# Reshaping a minibinder against a Streptomyces DUF7848 protein

The target is a DUF7848 domain-containing protein from Streptomyces, and the sequence here may be just one of its domains. The binding site spans a helix, the loop after it and part of a strand.

Target sequence: MTRSAMRFTRWKITSVKVPGNPLVTHELHCAACTKSSGPCAEIGTALDWAMRHSGANPDHTGYREIAHRHWKTSPEGPITP

Starting minibinder, 83 residues: GLKDKMSKKEMQEIAEEAANKMAKKVKKMGGMSAKEVMKNGAIAAEMYKEFKKVLKKHGFKISRDALTAFLLFRKLFRKLLAS

Modelled complex:
């Protein structure tokens, strides 16, 4: 049935630094309410917020971590040896 | 510099030290139930301040492991108030 080889483009994905932004930002979001640390350049800043938040809200002990990174795709060429 | 990884034993030791120090501070104040203590904003601020002191004393920075130790500290502190 199929008799011709298909040509496929090789793609790559690379992490990119956006000017004026850190390479990665971190956020911690409380699982019990709508509050979050907001984006932080360092995980320690987000963790500091979470500890303060749990201190002020003793029953808020669960957190969701989100990391934001920028990626770019680009073609490399056909997939052939 | 400061370390970010903590063993389970180190987490326990730091949490216990911080909890004992805070329990002494609060018991000197008097006049509050354990429930009132745990909901007091000024005490919550002092708890975090004390925890950071103990963490730094032992050579650790704020990390994911430190968050775990902090939550353990709060649990132990509550138990000490109830006893």
């Amino acid at each position: 049935m199929t008799r011709s080889a298909m040509r496929f483009t090789r793609w790559k994905i690379t992490s990119v630094k956006v000017p004026g932004n850190p390479l990665v930002t971190h956020e911690l979001h409380c699982a019990a309410c709508t509050k979050s640390s907001g984006p932080c350049a360092e995980i320690g800043t987000a963790l500091d917020w979470a500890m303060r938040h749990s201190g002020a809200n003793p029953d808020h002990t669960g957190y969701r971590e989100i990391a934001h990174r920028h990626w770019k795709t680009s073609p490399e060429g056909p997939i052939t040896p | 510099g400061l370390k970010d990884k903590m063993s389970k034993k180190e987490m326990q030791e730091i949490a216990e030290e911080a909890a004992n120090k805070m329990a002494k501070k609060v018991k000197k104040m008097g006049g509050m139930s354990a429930k009132e203590v745990m909901k007091n904003g000024a005490i919550a601020a002092e708890m975090y301040k004390e925890f950071k002191k103990v963490l730094k004393k032992h050579g650790f920075k704020i990390s994911r492991d430190a968050l775990t130790a902090f939550l353990l500290f709060r649990k132990l502190f509550r138990k000490l108030l109830a006893s």

The binder meets the target helix (Ile43 to Ala56), loop (Pro58 to Thr61) and strand (Glu65) mainly through its own third and fourth helices. Every structure and outcome here comes from prediction, with nothing measured in a laboratory. Each variant is compared with the parent sequence, the best design up to that point.

## 1. R64V/R74K

The calculation disfavors R64V/R74K. In the parent sequence, binder Arg64 forms a salt bridge with target Glu65 and lies against Ile43 and Leu47, while binder Arg74 hydrogen-bonds to the backbone of target Pro58. The variant has no reliable placement. Valine cannot make the salt bridge, but either substitution could be responsible.

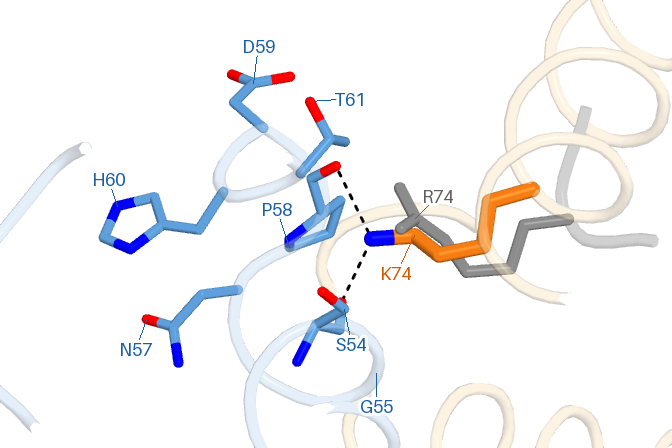
R74K near target Ser54, Pro58 and Thr61, with the old side chain gray, the new one orange and target residues blue. These views use one predicted model apiece and draw its polar contacts as dashes; the text follows the consensus of the predictions, so the two can differ.

## 2. S63W

S63W is expected to hurt. Ser63, in the binder loop before helix 4, only grazes target Leu47 and Met51. With tryptophan the binding arrangement becomes uncertain, perhaps because the loop cannot accommodate so large a ring.

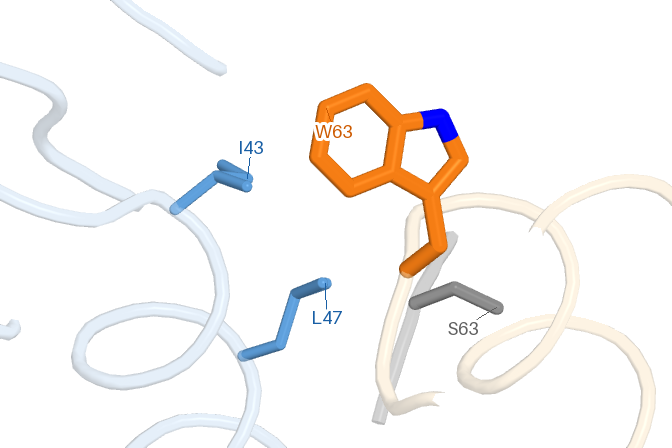
S63W beside target Ile43 and Leu47.

## 3. R74W

R74W is favored and enters the parent sequence. On binder helix 4, arginine touches target Ser54 and bonds to the Pro58 backbone, whereas tryptophan rests on Gly55 and Pro58. Glycine leaves the helix surface exposed and proline offers a nonpolar ring, so covering them may be worth more than the hydrogen bond.

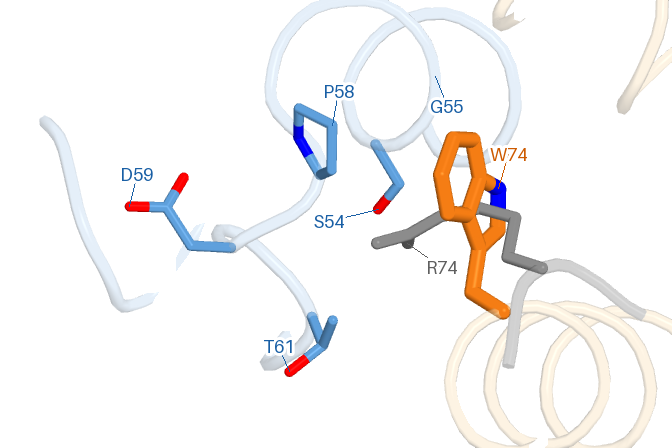
R74W with target Ser54, Gly55 and Pro58.

## 4. Y48W/F70L

Y48W/F70L is strongly disfavored. Tyr48, on binder helix 3, hydrogen-bonds to target Asp48 and lies across Met51 and Arg52, and binder Phe70 also contacts Met51. No dependable complex emerges. Enlarging one ring and removing the other may spoil the fit around the methionine, though their effects cannot be separated.

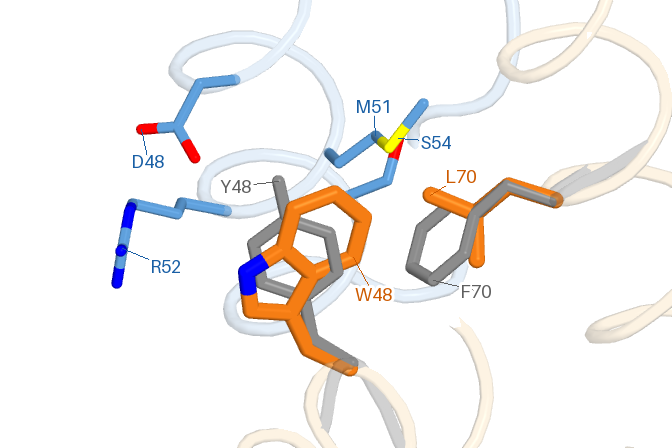
Y48W/F70L laid onto the earlier design's pose, near target Asp48, Met51, Arg52 and Ser54.

## 5. R78Q

The prediction is that R78Q hurts. In the parent sequence, Arg78 on binder helix 4 now hydrogen-bonds to the backbone of target Pro58. Glutamine keeps no consistent contact, probably because it is too short to reach that loop.

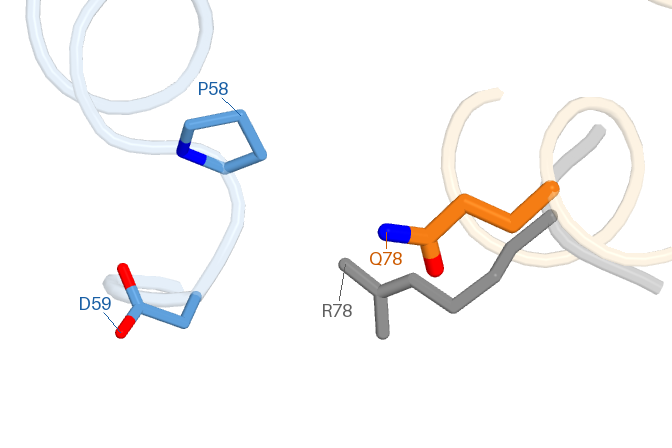
R78Q near target Pro58 and Asp59.

## 6. I62Y/L71I

I62Y/L71I is expected to hurt badly. Binder loop residue Ile62 sits against target Leu47 and Met51, and Leu71 on helix 4 meets target Thr61. The variant cannot be placed with confidence. Tyrosine may crowd the target helix, or β-branched isoleucine may suit helix 4 less well.

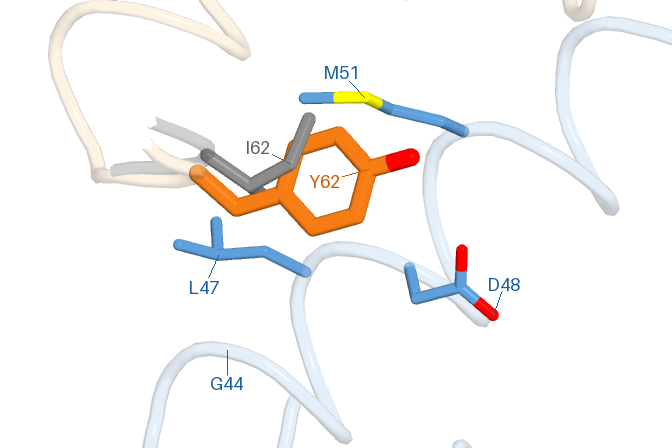
I62Y facing target Gly44, Leu47, Asp48 and Met51.

## 7. F70E

The calculation weighs heavily against F70E. Binder Phe70 lies on target Met51, and with glutamate there is no trustworthy binding mode. The likely cost is trading a nonpolar ring for a charge that methionine cannot compensate.

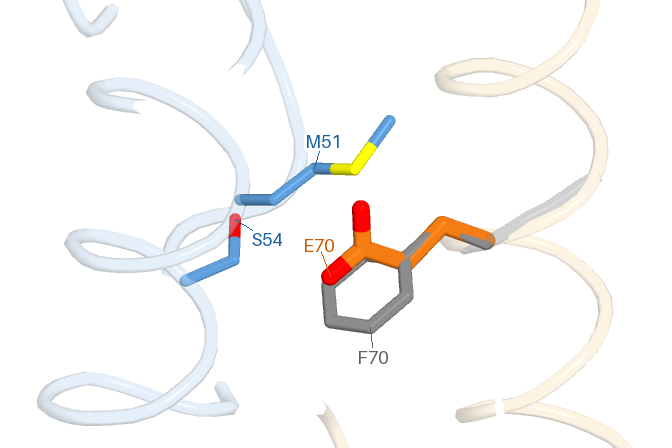
F70E laid onto the earlier design's pose, beside target Met51 and Ser54.

## 8. A66K

A66K is also strongly disfavored. Ala66, on binder helix 4, just brushes target Met51, yet lysine leaves the complex poorly defined. A long, charged side chain may intrude on the packing around the methionine.

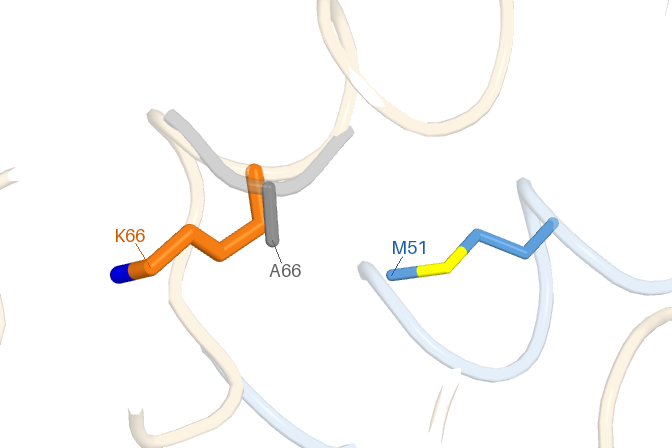
A66K next to target Met51.

## 9. F70Y

F70Y is expected to help and is carried forward. Tyrosine keeps the aromatic contact that binder Phe70 makes with target Met51, a pairing that suits methionine's polarizable sulfur. The added hydroxyl has no evident partner, so the contacts do not explain the gain.

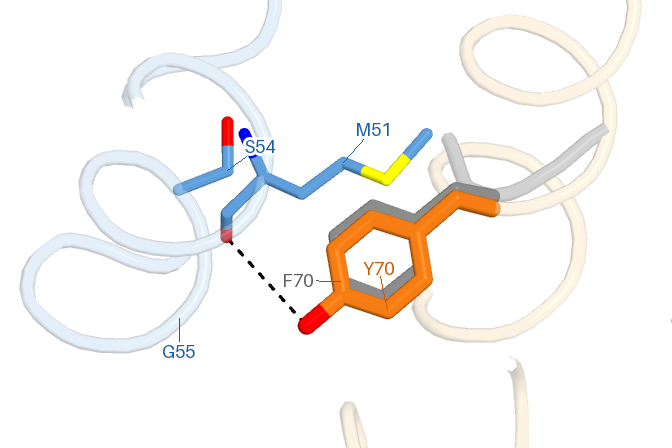
F70Y with target Met51, Ser54 and Gly55.

## 10. W74L

The calculation favors W74L, which joins the parent sequence. Binder Trp74 by now rests only on target Gly55, while leucine covers both Ser54 and Gly55. Binder Met47 also gains contact with Gly55, and Arg78 settles against Pro58. Binder Ala44 eases off Gly55, and Arg64 loses its packing against Glu65. A compact nonpolar group seems to fit this end of the target helix better.

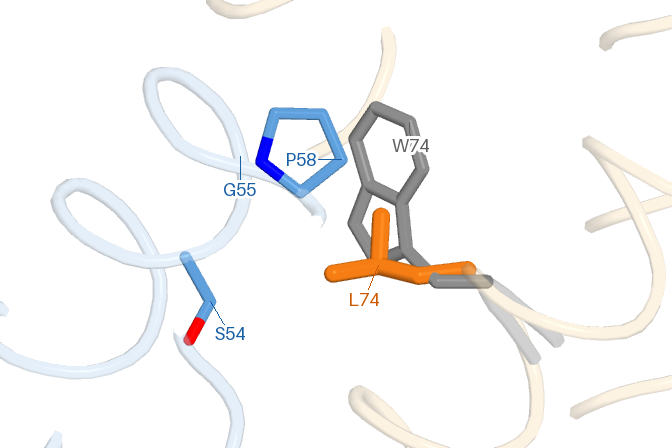
W74L near target Ser54, Gly55 and Pro58.

## 11. R64Q/L71M

R64Q/L71M is predicted to hurt greatly. Binder Arg64 touches target Ile43 and pairs with Glu65, and binder Leu71 contacts Thr61. The variant finds no convincing placement. As in variant 1, losing the salt bridge is a plausible cause, but a second substitution clouds the reading.

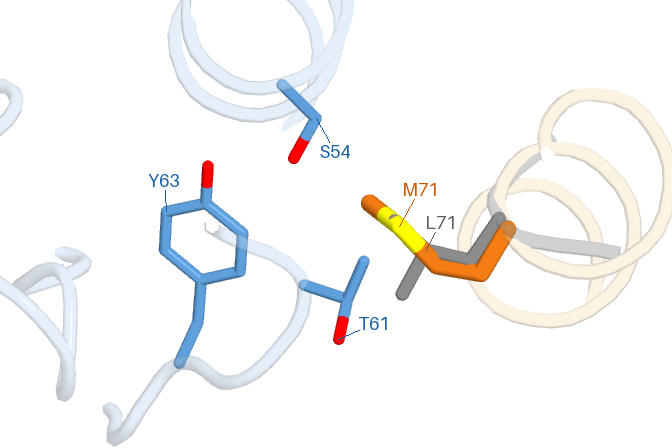
L71M among target Ser54, Thr61 and Tyr63.

## 12. A44Q/I62T

A44Q/I62T is favored, and both substitutions are kept. On binder helix 3, Ala44 hardly reaches target Gly55 and Ala56, but the longer glutamine lies against both. In the loop, Thr62 retains isoleucine's contact with target Leu47 and lets go of Met51.

Binder Phe51 now meets Met51, Tyr48 adds a hydrogen bond to target Arg52, and Lys52 forms a salt bridge with target Asp48. This variant alone cannot show which substitution matters.

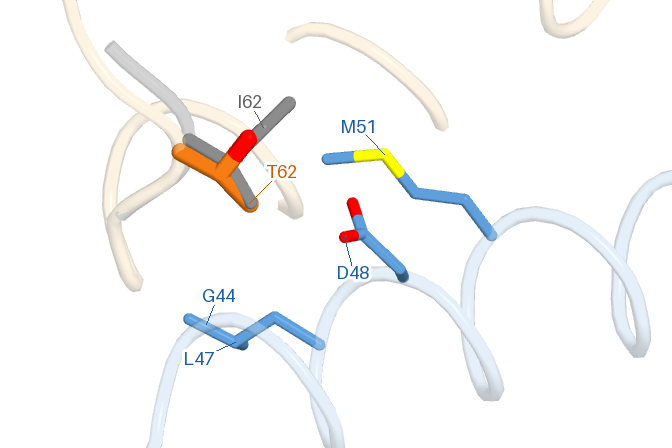
I62T facing target Gly44, Leu47, Asp48 and Met51.

## 13. A45E

A45E is neutral in the calculation and is not retained. Ala45, on binder helix 3, has no lasting target contact. Glutamate forms a salt bridge with target Arg52, but binder Tyr48 loses its hydrogen bond to that arginine, so the changes may cancel.

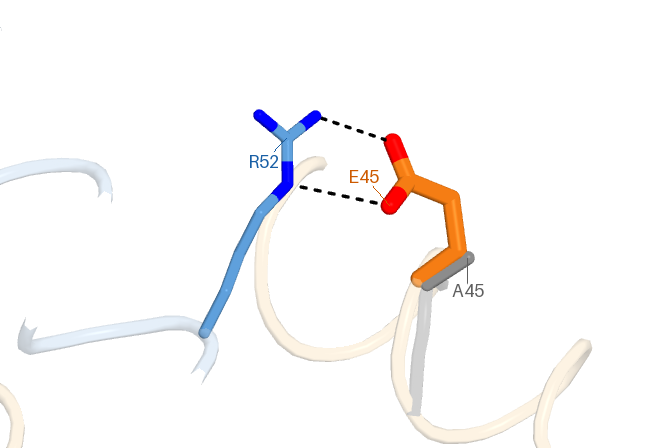
A45E beside target Arg52.

## 14. Y48F

Y48F is expected neither to help nor to hurt, and tyrosine stays. Phenylalanine gives up the hydrogen bonds to target Asp48 and Arg52 but still lies across Asp48, Met51 and Arg52. The ring appears to supply most of this binder position's value.

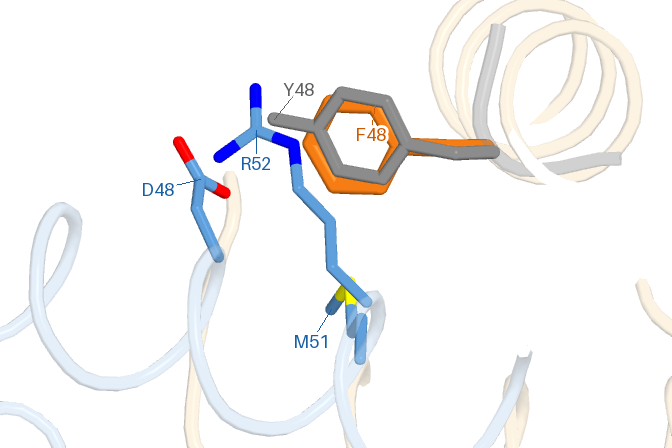
Y48F with target Asp48, Met51 and Arg52.

## 15. A45E/K49E

With A45E/K49E the prediction is essentially unchanged, and the parent sequence stands. Neither original helix 3 residue steadily engages the target. Glu45 again pairs with target Arg52 at the expense of the bond from binder Tyr48, and Glu49 only skims Arg52. Extra negative charge here brings no apparent benefit.

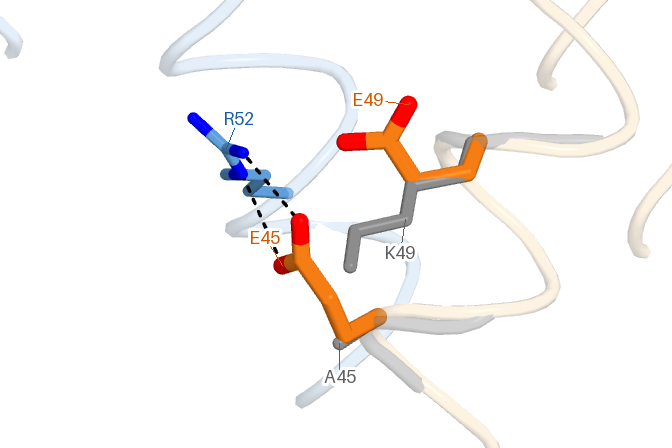
A45E/K49E near target Arg52.

## 16. T62I

The calculation is indifferent to the reversion T62I, so threonine remains. Isoleucine touches target Met51 as well as Leu47, but the contacts that binder Tyr48, Phe51 and Lys52 gained in variant 12 disappear, and Lys52 sits near the like-charged target Arg52. Since this variant holds level with Gln44 still present, A44Q probably accounts for the earlier gain.

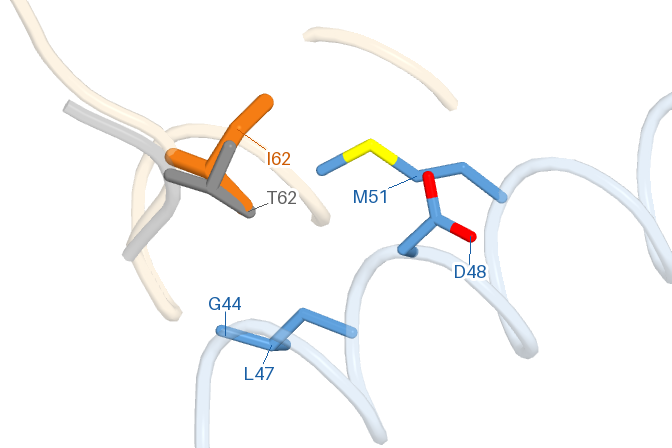
T62I facing target Gly44, Leu47, Asp48 and Met51.

## 17. D4S

D4S makes no appreciable difference to the prediction and is dropped. Position 4 lies in a loop near the binder's N-terminus, where neither aspartate nor serine engages the target.

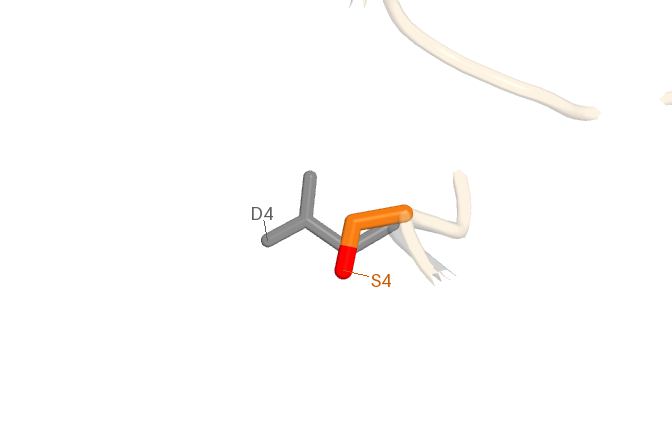
D4S, with no target residue close enough to be drawn.

## The final design

The best design is variant 12, carrying A44Q/I62T/F70Y/W74L, or A44Q/I62T/F70Y/R74L when written against the starting sequence. The calculation strongly favors it over the start and predicts its interface with confidence.

Final sequence: GLKDKMSKKEMQEIAEEAANKMAKKVKKMGGMSAKEVMKNGAIQAEMYKEFKKVLKKHGFKTSRDALTAYLLFLKLFRKLLAS

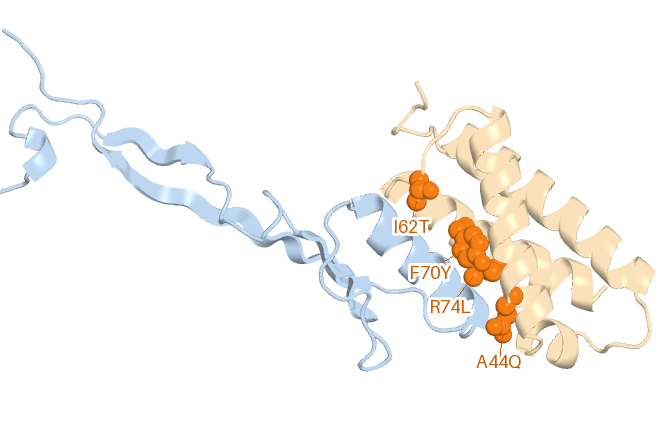
The final complex, with the target pale blue, the binder pale orange and side chains that differ from the start as orange spheres.

## What this target wants from a binder

The predictions favor a largely nonpolar surround for target Met51, supplied by binder Tyr48, Phe51, Leu67 and Tyr70. Tyrosine and phenylalanine serve about equally at 48, while tyrosine is preferred at 70. Next door, target Leu47 accepts either threonine or isoleucine at binder position 62.

At target Ser54 to Ala56, the calculation favors coverage by uncharged side chains: leucine at binder position 74, ahead of tryptophan and then arginine, and probably glutamine at 44.

Around the edges, binder Arg78 contacts target Pro58 and pairs with Asp59, and is preferred to glutamine. Binder Arg64, paired with target Glu65, and Leu71, against Thr61, look worth keeping, although neither is changed on its own.

The predictions argue against glutamate at binder position 70, lysine at 66 and tryptophan at 63, and they offer no reward for adding acidic residues opposite target Arg52.